Designing a nanobody against a tail terminator

The target is a tail terminator protein, or possibly one domain of it. Its binding site is a largely helical surface bordered by loops.

Target sequence: MFRDYLADQMPGVRVSGDVPAAVPAQLVTIRQVPAGSTDKPRHFGWRRLILRCRHRDGEIAAGGLAETVRDLMVESKYAGLGVRDIDVIGEPGRFDDPDDSTPWFQLTVDALFKSKHTTTTE

Starting nanobody: EVQLVESGGRLVRTGGSLRLSCAASGFTSSPIWMGWFRQAPGKEREVVAAIYLRTNYTWHADFVKGRFTISRDNAKNTVYLQMNSLKPEDTAVYYCAARGRPYSDRFEYFTYWGQGTQVTVSS

Structure prediction before any mutation:
Amino acid sequence: MFRDYLADQMPGVRVSGDVPAAVPAQLVTIRQVPAGSTDKPRHFGWRRLILRCRHRDGEIAAGGLAETVRDLMVESKYAGLGVRDIDVIGEPGRFDDPDDSTPWFQLTVDALFKSKHTTTTE
Amino acid sequence: EVQLVESGGRLVRTGGSLRLSCAASGFTSSPIWMGWFRQAPGKEREVVAAIYLRTNYTWHADFVKGRFTISRDNAKNTVYLQMNSLKPEDTAVYYCAARGRPYSDRFEYFTYWGQGTQVTVSS
């Protein structure tokens, strides 16, 4: 869902769950991870997402991509995806992969989805 | 009413240059992105370049890398495509596109297309 949304909003940018074997010039990876630290347990319906951004042209370009992804994630509430709320809990920041000399930027968001007419939720 | 108005398409020689313009009007707020797509006869429409207007992040298709550059007018919703080192295979109808909302009371974004401008590159 967010994969297709981001790909549609950034034509020509590869969006995937894993890093492809042939790393594209502009890449965003998105992974769902278990919600929450023990300090702030999440209620049912929240999902935690880690987004990582890589750009062949280096740090400035990767940072610009990450800021664009942040904005698009916040805007997803208006995109008809069934997203009720977005909470950016980790702002875009440099993420160093010891196996990759090209800088990555990472952000973390929590997404609350709207209930879809199920008998178990109001 | 949302309008995208392209201009600048014409016949040019191989190796020549051309600048396309696109002006957007009728959006309640700035579009999320504006960009250029092209469609040659018998082919699917393909992205050429785009710009995210809130951050000025740009991206270009690999087949135009180093030859085409998207830019914007900071004061208005106008984008440009500077096309250098043109080749016969760049011959296509070039479309401006934008993602945005025309109405303040809608939550959904729509993608809008211009009517296109013909670029023809002769040998």
């Amino acid at each position: 869902m967010f994969r297709d949304y981001l790909a549609d909003q950034m034509p020509g940018v590869r969006v995937s769950g894993d890093v492809p074997a042939a790393v594209p010039a502009q890449l965003v990876t998105i992974r769902q991870v278990p919600a929450g630290s023990t300090d702030k347990p999440r209620h049912f319906g929240w999902r935690r997402l880690i987004l990582r951004c890589r750009h062949r042209d280096g740090e400035i370009a990767a940072g610009g991509l990450a800021e664009t992804v942040r904005d698009l994630m916040v805007e997803s509430k208006y995109a008809g995806l069934g997203v009720r709320d977005i909470d950016v809990i980790g702002e875009p920041g440099r993420f160093d992969d010891p196996d990759d000399s090209t800088p990555w930027f990472q952000l973390t968001v929590d997404a609350l989805f709207k209930s879809k007419h199920t008998t178990t939720t109001e | 009413e949302v309008q995208l108005v392209e201009s600048g398409g014409r016949l040019v020689r191989t190796g020549g240059s051309l600048r396309l313009s696109c002006a957007a009007s009728g959006f309640t707020s700035s579009p999320i992105w504006m960009g250029w797509f092209r469609q040659a006869p018998g082919k699917e429409r393909e992205v050429v370049a785009a710009i995210y207007l809130r951050t000025n992040y740009t991206w270009h298709a690999d087949f135009v890398k180093g030859r085409f550059t998207i830019s914007r007018d900071n004061a208005k919703n106008t984008v440009y495509l500077q096309m250098n080192s043109l080749k016969p295979e760049d011959t296509a109808v070039y479309y401006c596109a934008a993602r945005g909302r025309p109405y303040s009371d809608r939550f959904e974004y729509f993608t809008y297309w211009g009517q296109g401008t013909q670029v023809t590159v002769s040998s």

One side of the site runs through target Asp8, Gln9, Met10 and Pro11, and the other along the helical stretch from target Gly64 to Tyr78. The nanobody meets it mainly with its three binding loops, CDR1, CDR2 and CDR3. Residues belong to the nanobody unless marked as the target's, and numbering is sequential along each chain, with no antibody scheme.

All structures and effects on binding here are computed by a model, not measured. Each trial mutates the best design so far, called the template, and is compared with it.

1. What does Thr55Phe do in CDR2? Prediction: It is expected to reduce affinity greatly. Thr55 hydrogen bonds to target Thr68, whereas the variant cannot be placed reliably on the target. Phenylalanine has no hydroxyl to make that bond, and its ring may be too bulky beside the helix. The starting design remains the template.

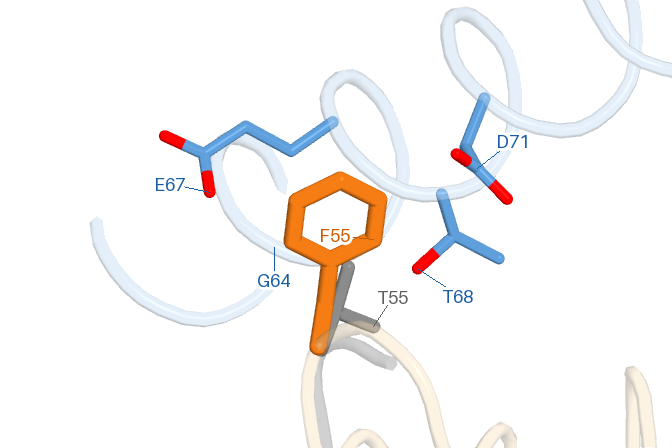
Thr55Phe overlaid near target Gly64, Glu67, Thr68 and Asp71, with the old side chain gray, the new one orange and target residues blue. Only one of the repeated predictions is pictured each time, with dashes for its possible hydrogen bonds; the discussion ignores those that don't recur across predictions.

2. What if Ile32Ala in CDR1 joins Tyr52Arg and Tyr57Thr in CDR2? Prediction: Together they are expected to reduce affinity sharply, so the template stays. Ile32 only grazes the target, but Tyr52 lies against target Thr68, Asp71 and Leu72, hydrogen bonding to the aspartate. Tyr57 bonds to target Gln26 and covers target His55, Gly64 and Leu65. No dependable binding arrangement emerges, plausibly because both rings are gone.

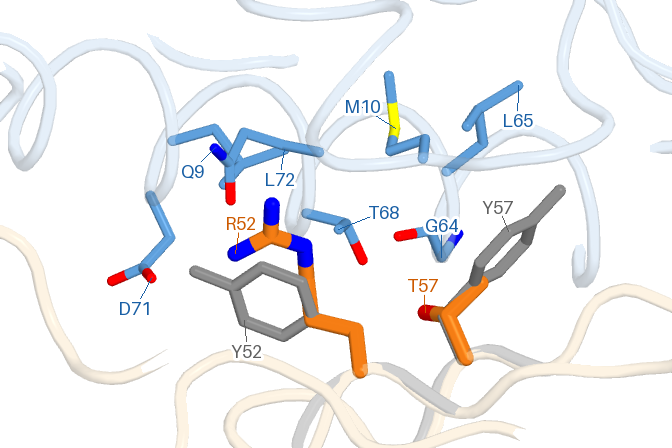
Tyr52Arg and Tyr57Thr overlaid near target Gly64, Leu65, Thr68, Asp71 and Leu72.

3. How does Pro102Val in CDR3 fare? Prediction: This mutation is expected to enhance affinity, and it enters the template. Neither residue holds a steady contact with the target, and Trp59 loses its packing against target Gly12, so the contacts do not explain the gain. Removing proline's backbone constraint may let the loop settle differently.

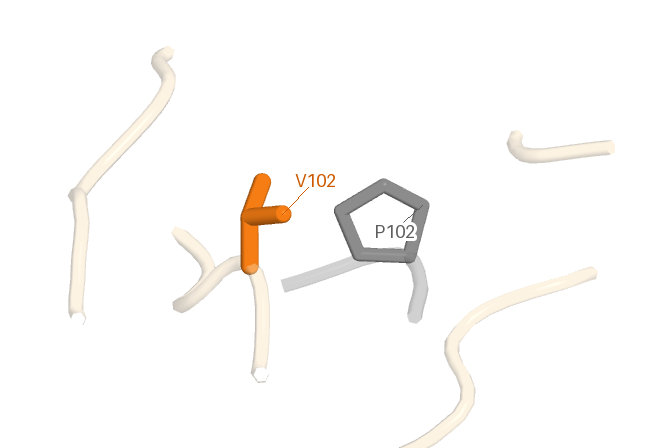
Pro102Val in overlay, with no target residue near enough to draw.

4. What comes of Ile32Gln, Tyr52Met, Tyr57Thr and Arg101Tyr, spread over all three loops? Prediction: The set is expected to reduce affinity by a wide margin and is dropped. It removes both tyrosines from the target helix, along with the template's salt bridge from Arg101 to target Glu75. Methionine is hydrophobic but cannot supply tyrosine's hydroxyl. The variant's position is uncertain, and no one mutation can be blamed.

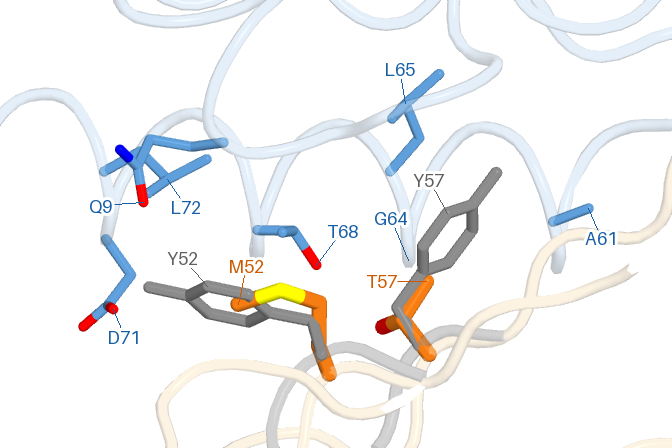
Tyr57Thr and Tyr52Met overlaid near target Gly64, Leu65, Thr68, Asp71 and Leu72.

5. How about Tyr57Leu in CDR2 with Arg101Tyr and Tyr109Phe in CDR3? Prediction: These are expected to reduce affinity greatly, leaving the template unchanged. There, Tyr57 hydrogen bonds to target Gln26 and His55, Arg101 pairs with target Glu75, and Tyr109 rests on target Ala79. The variant finds no convincing fit, perhaps because leucine cannot make those hydrogen bonds and tyrosine lacks arginine's charge.

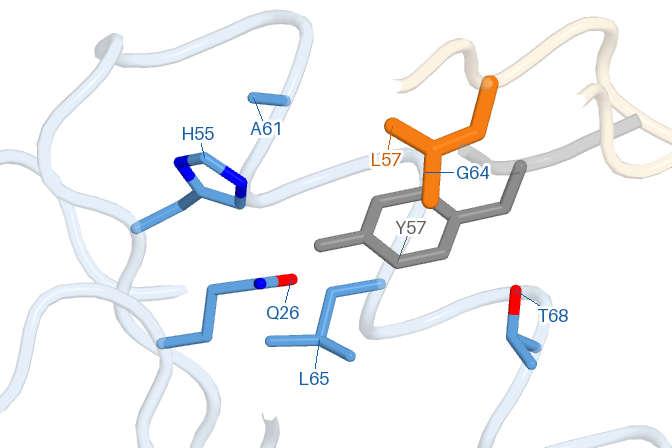
Tyr57Leu beside target Gln26, His55, Gly64 and Leu65.

6. What follows from Arg54Tyr in CDR2 plus Phe107Tyr and Tyr109Arg in CDR3? Prediction: The combination is expected to reduce affinity steeply and is not kept. Arg54 forms salt bridges with target Asp71 and Glu75, while Phe107 and Tyr109 lean on target Tyr78 and Ala79, respectively. No reliable complex results. Losing a positive charge beside two acidic residues is one plausible cause.

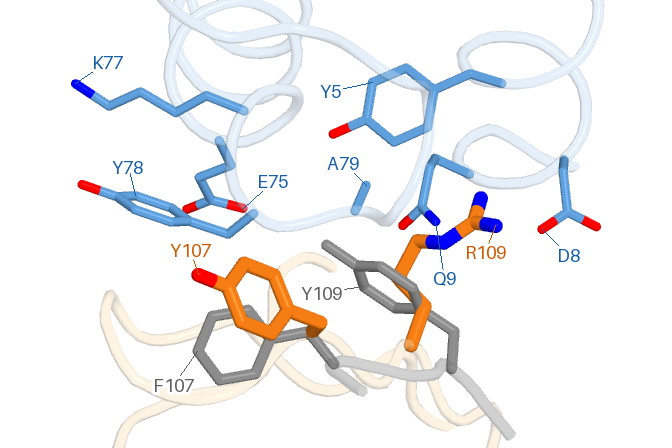
Tyr109Arg and Phe107Tyr near target Asp8, Gln9, Tyr78 and Ala79.

7. What happens with Tyr57Ser in CDR2 and Arg101Trp and Tyr109His in CDR3? Prediction: They are expected to reduce affinity greatly, and the template stands. Serine keeps a hydroxyl but is probably too short to reach target Gln26 and His55 as Tyr57 does. The residues contacting target Glu75 and Ala79 change too, and without a trustworthy placement these effects cannot be separated.

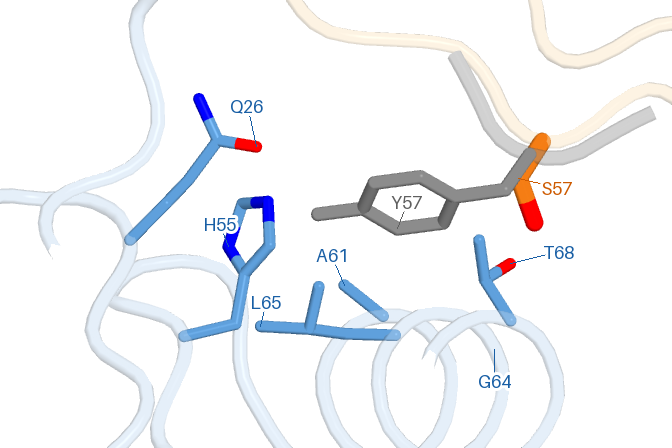
Tyr57Ser overlaid near target Gln26, His55, Gly64 and Leu65.

8. Where do Thr55Tyr and Tyr57Thr in CDR2, with Arg101His in CDR3, lead? Prediction: This trial is expected to reduce affinity sharply and is set aside. The model cannot settle on a binding position. Swapping the small and large CDR2 side chains probably misplaces the hydroxyls that bonded to target Thr68, Gln26 and His55. Histidine, being mostly neutral, is also a poor substitute for arginine opposite target Glu75.

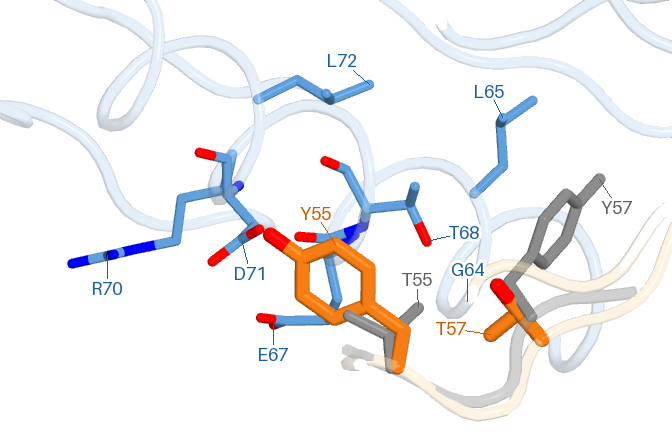
Tyr57Thr and Thr55Tyr overlaid near target Gly64, Leu65, Glu67 and Thr68.

9. What is the effect of Ile32Gln, Trp59Lys, Arg101Lys and Phe107Tyr, across the three loops? Prediction: The four are expected to reduce affinity greatly, so none is retained. Trp59 covers target Met10, Pro11 and Gln26 and hydrogen bonds to the proline's backbone. Lysine lacks that broad ring, which may be why no clear complex forms, although residues touching target Gln9, Glu75 and Tyr78 also change.

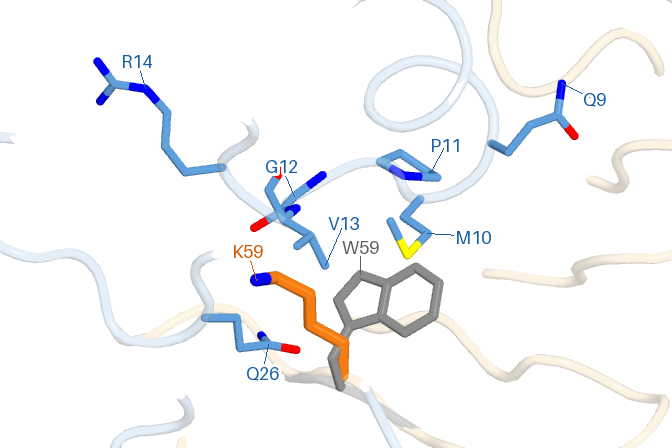
Trp59Lys overlaid near target Met10, Pro11, Gly12 and Gln26.

10. How do Tyr52Phe and Arg54Lys in CDR2 fare with Arg101His in CDR3? Prediction: They are expected to reduce affinity by a large amount, and the template holds. Phenylalanine lacks the hydroxyl that bonds to target Asp71, and both arginines facing target Glu75 are replaced. The variant has no dependable placement, suggesting that this acidic patch is sensitive to the shape and charge of its partners.

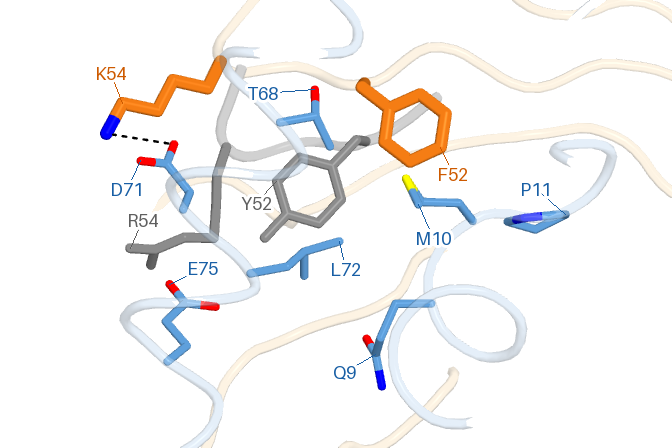
Tyr52Phe and Arg54Lys beside target Thr68, Asp71, Leu72 and Glu75.

11. What if CDR3 takes Tyr103Asn, Arg106Lys and Phe107Trp? Prediction: The trio is expected to enhance affinity greatly and is carried forward. The nanobody shifts on the target. Where Phe107 lay on target Tyr78, Trp107 brushes target Asp8 and Gln9. Position 103 gains a light touch on target Tyr78 and Ala79, while 106 still has no steady contact. Elsewhere, Trp33 takes over target Met10 from Trp59, Tyr57 adds packing on target Thr68, and Tyr109 leaves target Ala79. Arg99 trades its salt bridge with target Asp8 for a hydrogen bond to target Gln9. The gain may come from this overall reseating, and no single mutation can be credited.

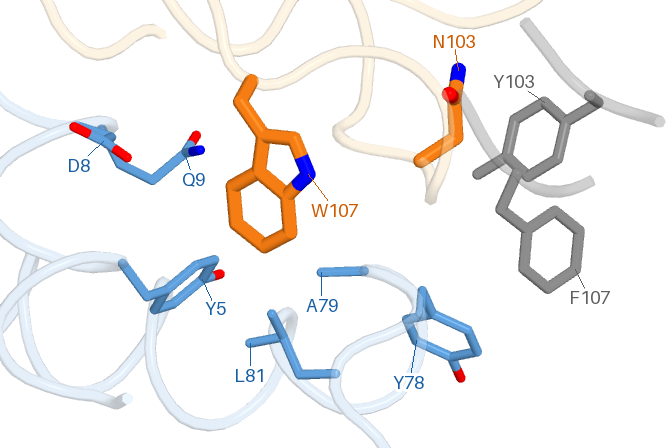
Phe107Trp and Tyr103Asn overlaid near target Asp8, Gln9, Tyr78 and Ala79.

12. What does Tyr52Leu do alone in CDR2? Prediction: It is expected to reduce affinity sharply, so Tyr52 stays. Tyrosine spans target Thr68, Asp71 and Leu72 and hydrogen bonds to the aspartate, but the leucine variant cannot be positioned with confidence. This isolated mutation suggests that hydrophobicity is not enough, and that the ring, the hydroxyl or both matter.

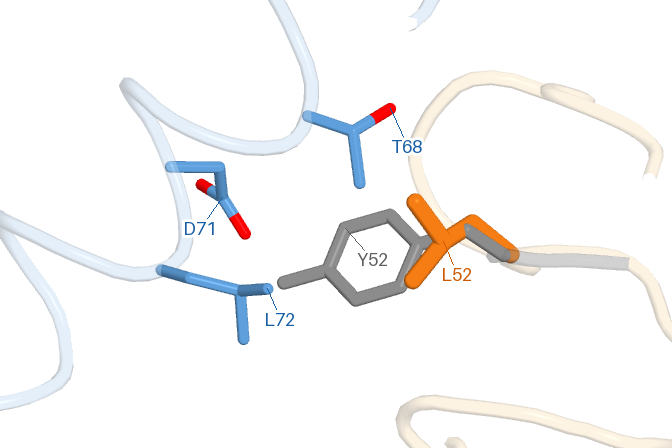
Tyr52Leu overlaid near target Thr68, Asp71 and Leu72.

13. How about Trp33Phe, Arg54His and Tyr109Thr, one in each loop? Prediction: These are expected to reduce affinity greatly and are discarded. Trp33 sits against target Met10 and Pro11 and donates a hydrogen bond to the backbone of target Gln9, which phenylalanine's ring cannot do. Histidine is unlikely to preserve Arg54's salt bridges to target Asp71 and Glu75. No reliable fit appears, and since Tyr109 has no steady contact here, the other two mutations are likelier causes.

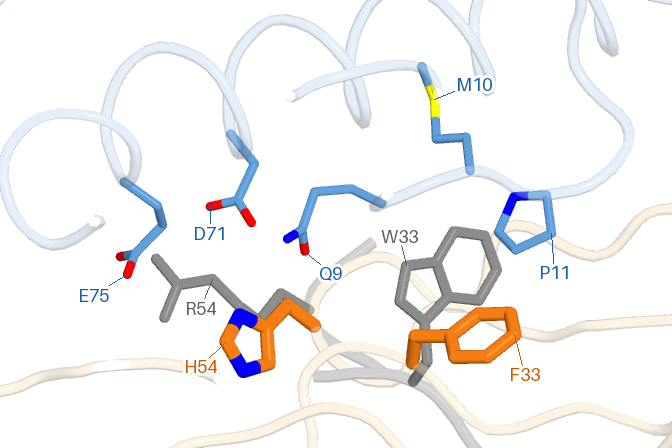
Trp33Phe and Arg54His beside target Gln9, Met10, Pro11, Asp71 and Glu75.

14. What results from Leu53Val in CDR2 with Arg99Lys, Asn103Asp and Thr111Asp in CDR3? Prediction: The set is expected to enhance affinity, and all four join the template. Position 103 goes from skimming target Tyr78 and Ala79 to bonding with target Gln9 through its own backbone, and Val102 now packs against target Tyr78. Lys99 only grazes target Gln9, losing arginine's hydrogen bond, while positions 53 and 111 make no steady contact before or after. A better-seated CDR3 may explain the joint gain.

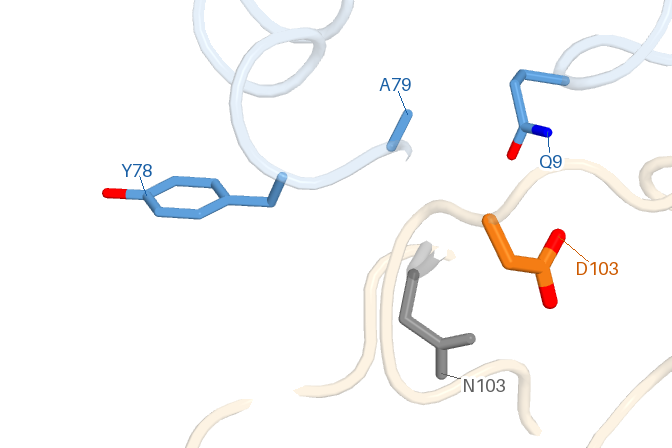
Asn103Asp beside target Gln9, Tyr78 and Ala79.

15. What happens when Tyr52Phe in CDR2 accompanies Ser104Arg, Asp105Gly and Trp107Arg in CDR3? Prediction: They are expected to reduce affinity steeply, and the template is kept. The nanobody adopts a different orientation, with Phe52 on target Ile60 and Gly63, and no bond from it to target Asp71. Arg104 lies against target Glu75 and Tyr78, whereas serine made only glancing contacts. Gone are Asp105's backbone bond to target Gln9 and Trp107's hold, which in this template spans target Asp8 to Pro11. Those losses probably outweigh the new packing.

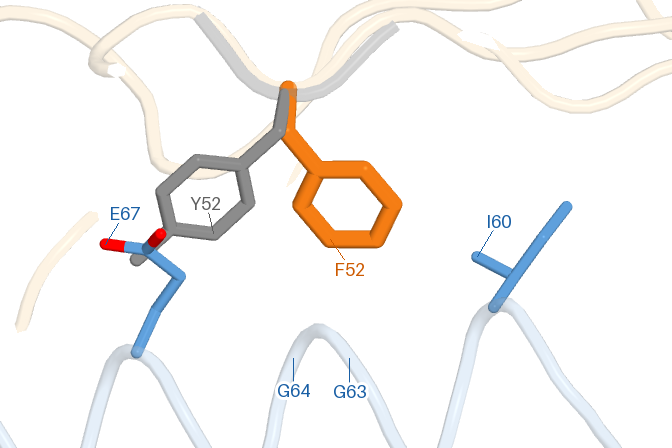
Tyr52Phe overlaid near target Ile60, Gly63, Gly64 and Glu67.

16. How does Trp59Leu in CDR2 fare with Asp103Leu and Asp105Lys in CDR3? Prediction: The combination is expected to reduce affinity and is not adopted. Leu59 keeps contact with target Pro11 and adds target Met10, and Leu103 meets target Tyr5. Positions 103 and 105 lose their backbone bonds to target Gln9, though Ser104 gains one and Ile32 reaches target Glu75. Also lost are Trp33's packing on target Pro11, Val102's on target Tyr78, and framework Lys65's salt bridge to target Asp57. The cost seems spread across the interface.

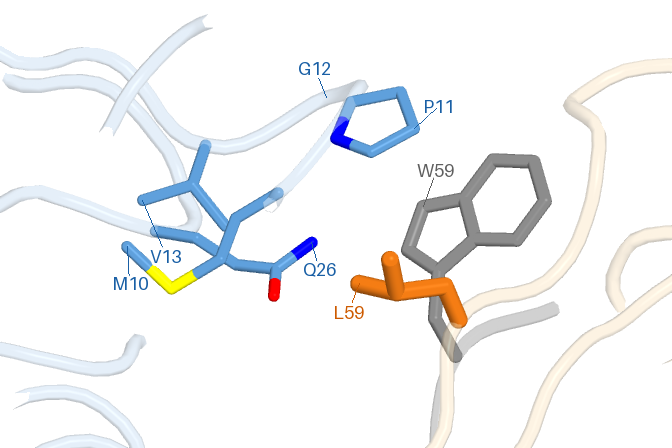
Trp59Leu beside target Met10, Pro11, Gly12 and Gln26.

17. What does Lys99Tyr do in CDR3? Prediction: It is expected to reduce affinity greatly, so lysine remains. Lys99 only brushes target Gln9, yet the variant has no convincing placement, which that slight contact cannot explain. Arginine and lysine are both accommodated here, so the position may need a flexible, positive side chain or lack room for a ring.

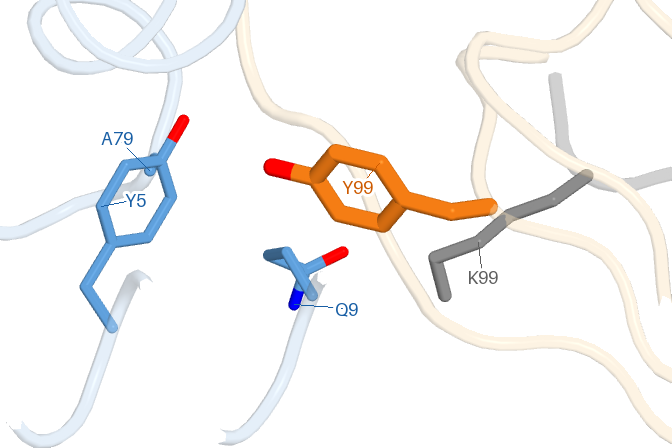
Lys99Tyr near target Tyr5, Gln9 and Ala79.

The best design overall comes from trial 14. Relative to the start it carries Leu53Val, Arg99Lys, Pro102Val, Tyr103Asp, Arg106Lys, Phe107Trp and Thr111Asp. Together these are expected to enhance affinity greatly, and the interface is modelled with confidence.

Final nanobody: EVQLVESGGRLVRTGGSLRLSCAASGFTSSPIWMGWFRQAPGKEREVVAAIYVRTNYTWHADFVKGRFTISRDNAKNTVYLQMNSLKPEDTAVYYCAAKGRVDSDKWEYFDYWGQGTQVTVSS

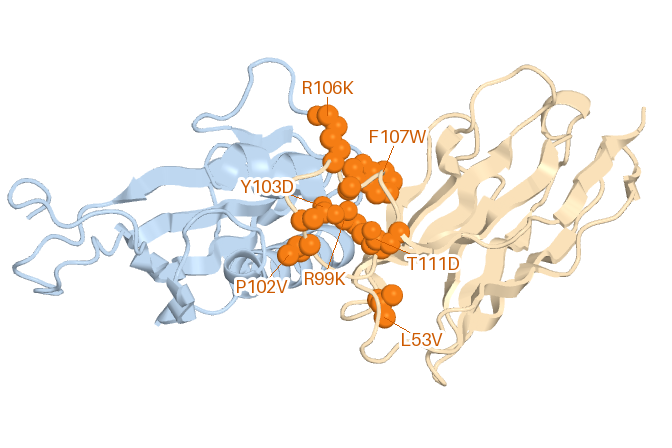
The whole final complex, with the target pale blue, the nanobody pale orange and side chains that differ from the start as orange spheres.

What does this target want from a binder? Along the helix, the predictions favor hydroxyl-bearing residues of the appropriate size: Tyr52 bonding to target Asp71, the small Thr55 to target Thr68, and Tyr57 to target Gln26 and His55. They also favor positive charges opposite acids, with Arg54 at target Asp71 and Glu75, Lys65 at target Asp57, and Lys106 at target Asp8.

Around target Asp8 to Pro11, they favor the broad rings of Trp33, Trp59 and Trp107, and a CDR3 whose backbone at 103 and 105 bonds to target Gln9. Position 102 suits a compact hydrophobic valine, which in the final model lies among target Tyr5, Gln9, Glu75, Tyr78 and Ala79.

The clearest things to avoid, each tested alone, are leucine at 52, phenylalanine at 55 and tyrosine at 99. The predictions also disfavor replacing Trp33, Arg54, Tyr57, Trp59, Arg101 or Trp107, though that evidence comes only from combined mutations.